Reshaping a minibinder against cold shock protein CspA

The binder, an 86-residue miniprotein, covers a face of cold shock protein CspA where aromatic side chains stand on a β-sheet, bordered by charged and polar residues. Every structure and outcome described here is computed by a model, and none is measured.

Target sequence: MNNGTVKWFHADKGFGFIERDNGNDVFVHYSVIAGEGYKSLEEGQNVDFDIVEGQRGEQATNVVVM

Starting binder: SELMETMKGFDVAVIVRIQKRKRGVRLNIAIIFPDNRVEVFVEDISESEAARIVQTLARKADLVEVMRDPEGNPVVLFYIRKENLQ

Co-folded model of the target and the binder:
């Protein structure tokens, strides 16, 4: 489980970036945000997330607002 | 989402965030497919190489949207039909 802070998230478009202490910003799509109902993030929220790592790079999954 | 509604007339959306570096730029690229599958790439490259990538995407796209992140970095959305991916 990784920790980060939402750098920004465009609620209408459904994507944004998570800032990490020790790495590159990580792309986040609304479809991987956990929970019922409102699937969005706000700048400055602390989040836990998993990284899917492949040949092409890293993306966030299972994003949970702390 | 608004992006997914826009994508109904296209086959992929390519999101490019362009972040200036001391030398060159960092591109954060996300390719979003109609089924919500996402492929991501990070490139640290020269400004001229980044410009060529953006030009190529602009030629392929039928719709382009430009926005900025809170730091002022351009974020460009290219909506592309599969016929133009050649």
């Amino acid at each position: 489980m990784n920790n980060g802070t939402v750098k920004w998230f465009h609620a209408d478009k459904g994507f944004g970036f998570i800032e990490r202490d020790n790495g590159n910003d990580v792309f986040v799509h609304y479809s991987v945000i956990a929970g019922e109902g409102y699937k969005s993030l706000e700048e400055g929220q602390n989040v836990d997330f998993d990284i899917v790592e492949g040949q092409r790079g890293e993306q966030a999954t299972n994003v949970v607002v702390m | 989402s608004e992006l997914m509604e826009t994508m109904k007339g296209f086959d992929v959306a390519v999101i490019v965030r362009i972040q200036k570096r001391k030398r060159g730029v960092r591109l954060n690229i996300a390719i979003i497919f109609p089924d919500n599958r996402v492929e991501v790439f990070v490139e640290d490259i020269s400004e001229s190489e980044a410009a060529r990538i953006v030009q190529t995407l602009a030629r392929k796209a039928d719709l382009v949207e430009v926005m900025r992140d809170p730091e002022g970095n351009p974020v460009v959305l290219f909506y592309i039909r599969k016929e133009n991916l050649q």

The binder's strands lie across target W8, F15, F17 and F27, while its N-terminal end reaches target D12, K13 and Y30. Each variant makes its changes to the template, meaning the best binder so far, beginning with the starting design.

Q: Does binding get worse or better with N28Q, A30L and L77F?

A: Far worse, most likely. In the template, these strand positions touch target F17, F27, and K13 with F15, respectively. All three side chains grow, which may crowd the aromatic face, but the variant has no reliable pose to confirm this. The template stays.

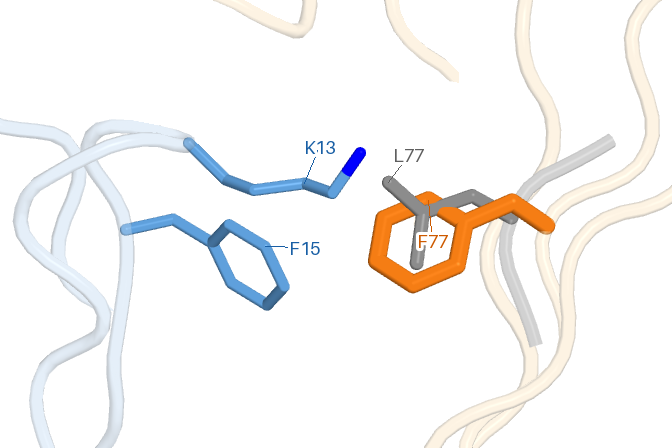
L77F beside target K13 and F15, with the old side chain gray, the new one orange and target residues blue. Here and below, any dashes link polar atoms that lie close in one sampled model; the text goes by what most predictions agree on, which may be fewer bonds.

Q: Does P70H weaken the interaction?

A: No, the predicted interaction is essentially unaffected. The loop proline rests on target W8. Histidine keeps that contact, reaches target K7 and E43, and hydrogen bonds to the K7 backbone, while binder F41 leaves target R56. The added contacts bring no net benefit, and proline stays.

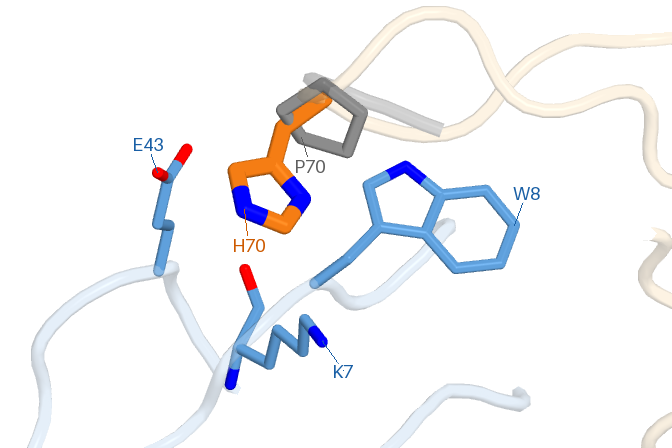
P70H with target K7, W8 and E43.

Q: If I introduce S1A, N36E and E65V, does binding go down?

A: Yes, it is predicted to drop. Binder position 1 leaves target Y30, although the new E36 hydrogen bonds to that tyrosine and still touches target H29. Valine at strand position 65 gives up a salt bridge to target K13, a plausible cost that this combination cannot isolate. Nothing is kept.

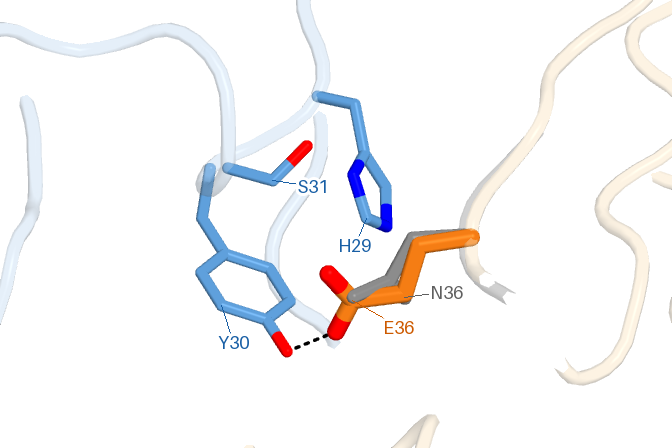
N36E with target H29, Y30 and S31.

Q: Is the variant with Q19F, N36S and F41Y worth pursuing?

A: No, it is predicted to bind far worse. On the template's strands, Q19 grazes target K7, N36 meets target H29 and S31, and F41 lies against target R56. The variant cannot be placed with confidence, so the cause remains open.

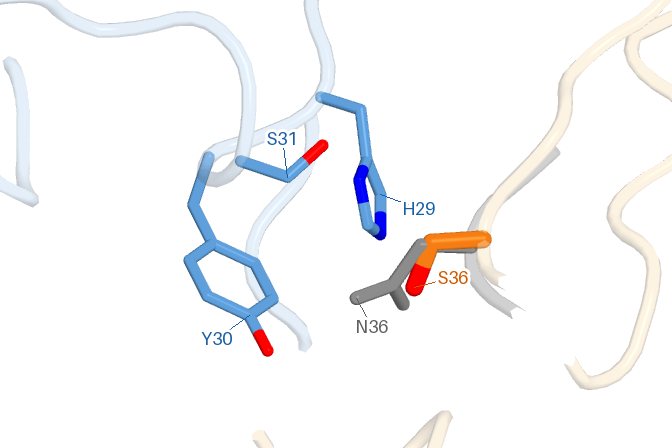
N36S with target H29, Y30 and S31.

Q: Are E2H, V42L and V75F likely to harm binding?

A: No, they are likely neutral. Histidine in the first helix gives up a salt bridge to target K13 and a backbone hydrogen bond to target D12. Binder L42 gains contact with target N24 and a backbone bond to target R56, while binder F75 touches target W8 and F15 as valine does. Gains and losses may cancel, and the template stands.

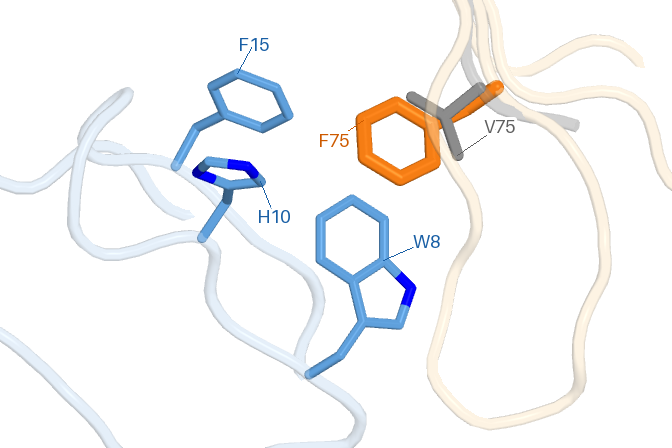
V75F with target W8, H10 and F15.

Q: Is binding preserved, improved or reduced following N28V, E65D and D69T?

A: Reduced, by prediction. Binder V28 and T69 only brush target F17 and W8, where the original strand residues sit closely. The shorter D65 retains its salt bridge to target K13, so looser contact with the rings may contribute. These changes are dropped.

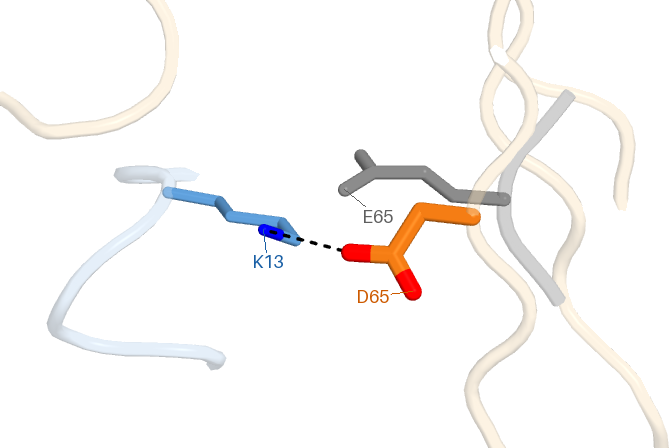
E65D with target K13.

Q: Does binding get worse or better with S1N and E43I?

A: Most likely neither. The terminal asparagine touches target Y30 as serine does, and binder strand position 43 makes no lasting contact with either side chain. Binder N36 gains a hydrogen bond to target Y30 without evident benefit, so the template remains.

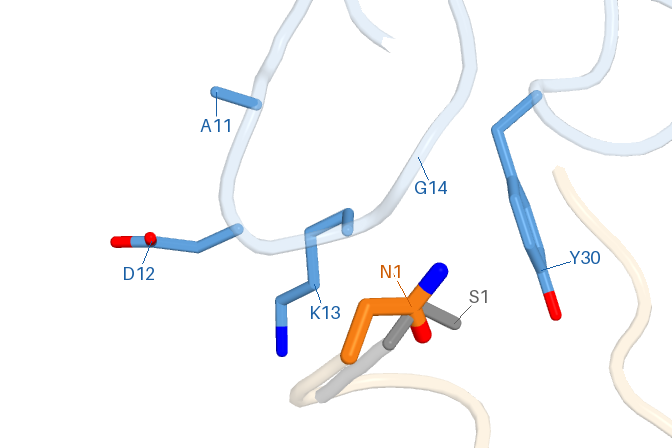
S1N with target D12, K13 and Y30.

Q: Do S1E, E39N and E65K weaken the interaction?

A: Yes, the modelled interaction weakens. Binder position 1 loses target Y30, and position 39 loses a faint touch on target Q59. Lysine at 65 faces target K13 with a like charge, probably turning attraction into repulsion. The binder's first helix also sheds contacts, and the variant is set aside.

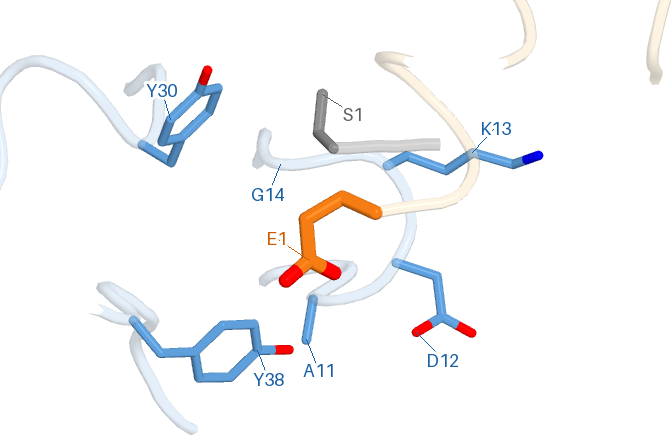
S1E with target D12, K13, Y30 and Y38.

Q: If I introduce V40Q and D69M, does binding go down?

A: No, it is predicted to go up. Glutamine on the third strand gives up valine's packing against target G57, E58 and Q59, but stays on target F27 and hydrogen bonds to its backbone, while its own backbone bonds to Q59. Methionine on the fourth strand keeps target W8 and adds target H10. Either change could supply the gain, and both enter the template.

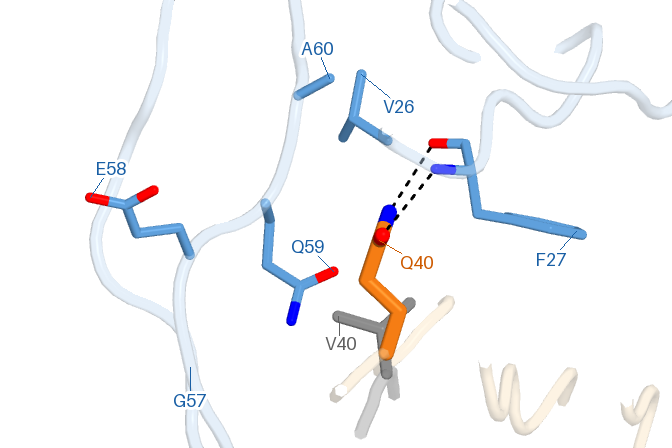
V40Q with target F27, G57, E58 and Q59.

Q: Is the E65V variant worth pursuing?

A: No, it is predicted to bind far worse, and no dependable pose emerges. This time position 65 changes alone. Valine is short and uncharged, so it cannot replace glutamate's salt bridge to target K13, which suggests that this pair anchors the interface. E65 stays.

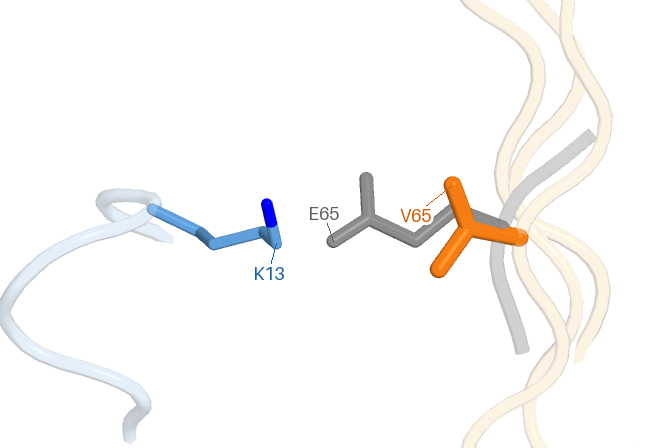
E65V laid onto the template's pose, beside target K13.

Q: Are A13S, R17Y and Q40V likely to harm binding?

A: No, they are predicted to be beneficial. Arginine on the first strand pairs with target D25 but sits near the positive target K7. Tyrosine gives up that salt bridge, hydrogen bonds to K7, and lies against target W8 as well as F17. A neutral ring with a polar tip plausibly suits this patch better. Binder V40 trades glutamine's hydrogen bonds for packing on target G57 and Q59 and a backbone bond to G57, while binder S13 makes no lasting contact. All three changes are carried forward.

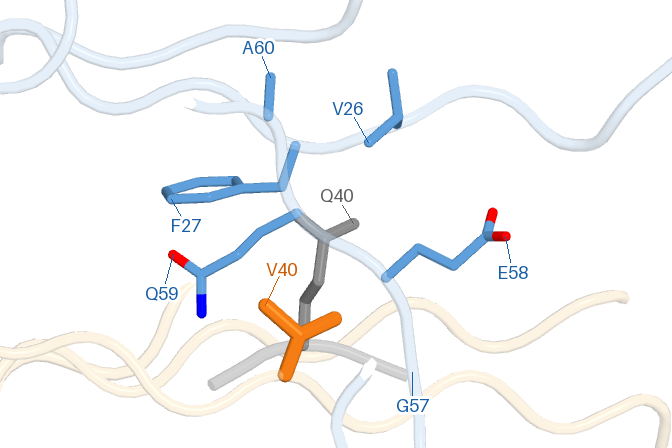
Q40V with target F27, G57, E58 and Q59.

Q: Is binding preserved, improved or reduced following M69D?

A: Improved, by prediction. Both side chains touch target W8, but with aspartate restored, binder Y17 hydrogen bonds to that tryptophan and binder P70 settles against it. An acidic residue may help these neighbors arrange themselves around the ring. D69 returns to the template.

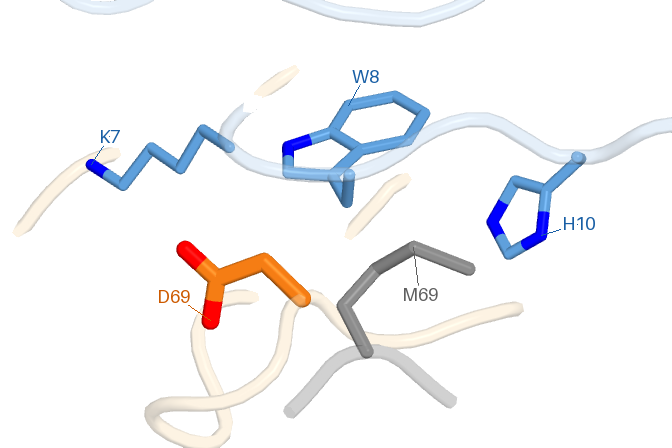
M69D with target K7, W8 and H10.

Q: Does binding get worse or better with I32V and V40L?

A: Worse, most likely. Binder strand position 32 still touches target H29, and leucine keeps valine's contacts with target F27, G57 and Q59 while adding E58. The contacts do not explain the loss, and neither change is kept.

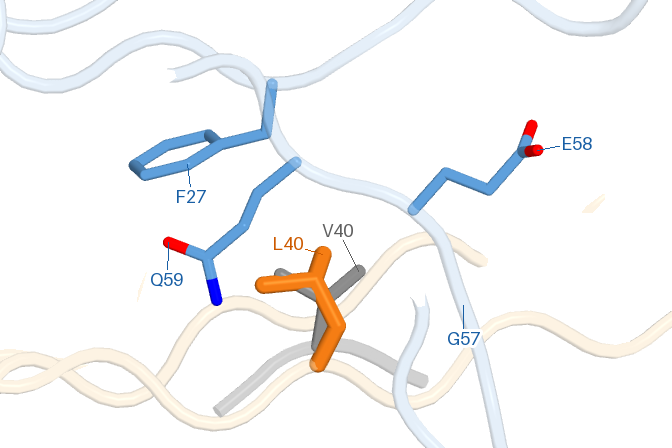
V40L with target F27, G57, E58 and Q59.

Q: Do M67H, R68D and D69A weaken the interaction?

A: Yes, the predicted interaction weakens greatly. Along the fourth strand, H67 keeps target H10 and adds target K13, the D68 backbone newly bonds to H10, and A69 still touches target W8. However, binder Y17 loses its hydrogen bond to W8, and binder L77 leaves target F15. Altering this stretch may unsettle its neighbors, and the template stays.

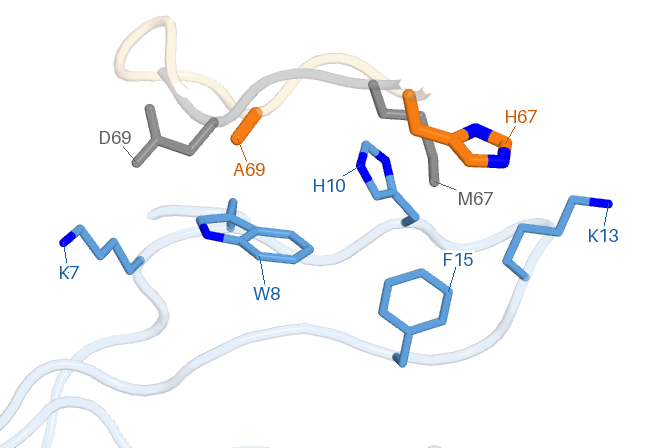
M67H and D69A with target W8, H10 and K13.

Q: If I introduce Y17F and F41W, does binding go down?

A: Yes, it is expected to drop. Phenylalanine still packs against target W8 and F17, but lacks the hydroxyl that bonds to target K7 and W8. Binder W41 keeps the contact with target R56. The missing hydroxyl is the more visible explanation, though the larger ring at 41 may contribute. Both changes are discarded.

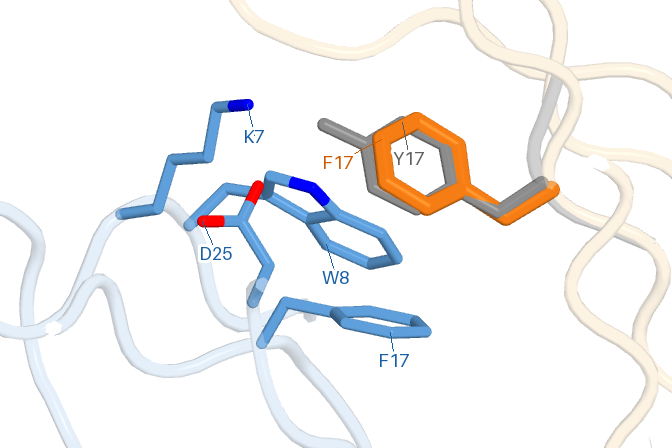
Y17F with target K7, W8, F17 and D25.

Q: Is the D69E variant worth pursuing?

A: Not for binding, which is predicted to be about the same. Glutamate keeps both the negative charge and the contact with target W8, so the extra length seems tolerated. The template retains D69.

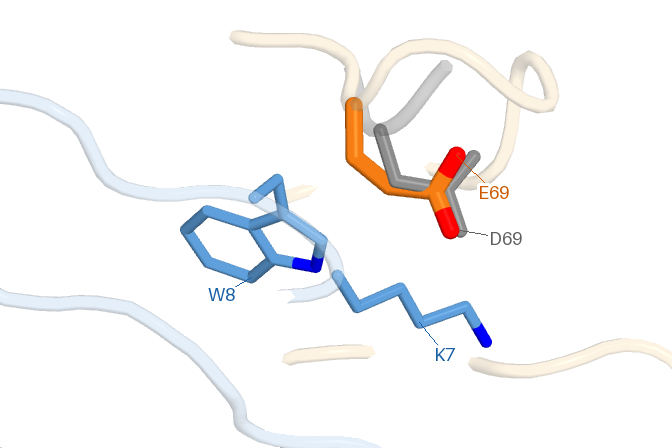
D69E with target K7 and W8.

Q: Are N36Y, P70F and V75R likely to harm binding?

A: Yes, they are likely very harmful. In the template, N36 touches target H29, while P70 and V75 flank target W8. Added bulk and a positive charge could disrupt the fit around that ring, but the variant's placement is too uncertain to tell. Nothing carries forward.

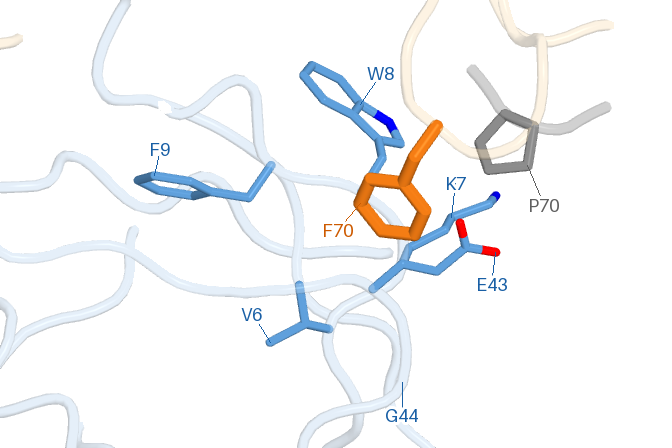
P70F laid onto the template's pose, beside target K7, W8 and E43.

Q: Is binding preserved, improved or reduced following E2D, Y17E and L77E?

A: Sharply reduced, by prediction. The shorter binder D2 loses the salt bridge that E2 now makes to target R56. Binder E17 and E77 gain salt bridges to target K7 and K13, but they put charge against target F17 and F15, and E17 approaches the acidic target D25. Those costs may outweigh the new pairs, and the template stands.

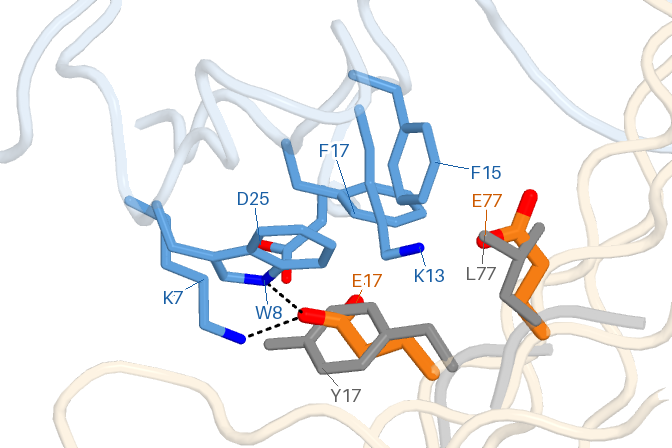
Y17E and L77E with target K7, K13, F15, F17 and D25.

Q: Does binding get worse or better with Y17H, R26Q and E65L?

A: Far worse, most likely. Histidine still touches target W8 and F17 but lacks tyrosine's hydrogen bonds. Binder Q26 loses arginine's hydrogen bond to target N24, and binder L65 cannot pair with target K13. These polar losses probably add up, and the variant is not kept.

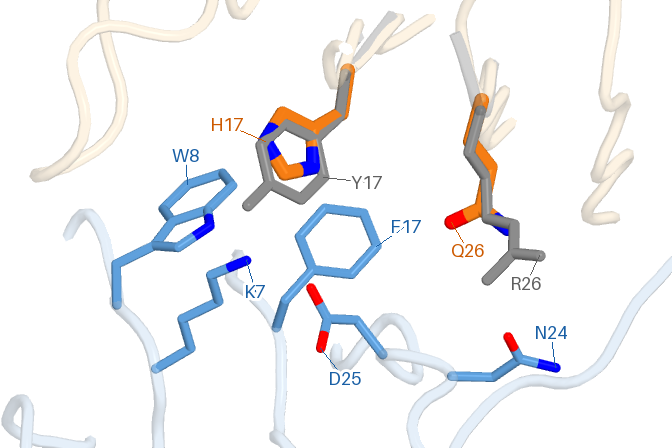
Y17H and R26Q with target K7, W8, F17 and N24.

The best design is the template that results from M69D: SELMETMKGFDVSVIVYIQKRKRGVRLNIAIIFPDNRVEVFVEDISESEAARIVQTLARKADLVEVMRDPEGNPVVLFYIRKENLQ

Its modelled interface is confident, and it is predicted to bind far better than the start. Because positions 40 and 69 revert, only A13S and R17Y differ. Tyrosine is the likelier contributor, since it touches the target, but no variant separates the two.

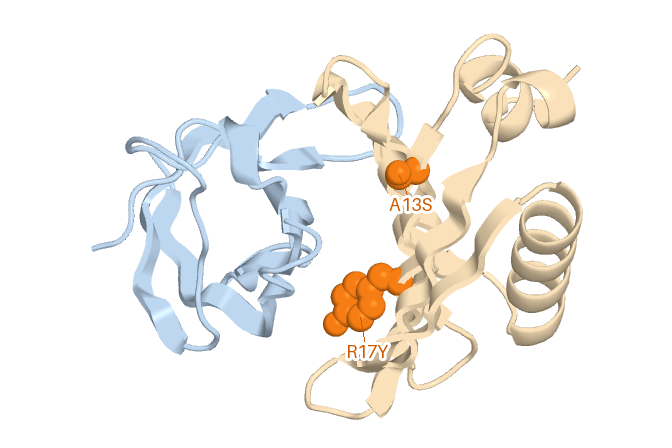
The final complex, with the target pale blue, the binder pale orange and side chains that differ from the start as orange spheres.

Against this target, the predictions favor a binder that covers the aromatic face with uncharged side chains and meets its rim with polar partners. The clearest preferences are glutamate at 65, paired with target K13, and tyrosine at 17, whose ring meets target W8 and F17 while its hydroxyl bonds to target K7 and W8. Alongside that tyrosine, position 69 favors aspartate or glutamate over methionine. Binder I15, A30, V38, V40, V75 and L77 supply compact hydrophobic cover, while binder E2, R26 and E71 meet target R56, N24 and K7, respectively.

The predictions argue against removing the negative charge at 65. With less certainty, because the changes come in groups, they also disfavor losing the hydroxyl at 17, enlarging several side chains over the aromatic face, and replacing its hydrophobic cover with charges.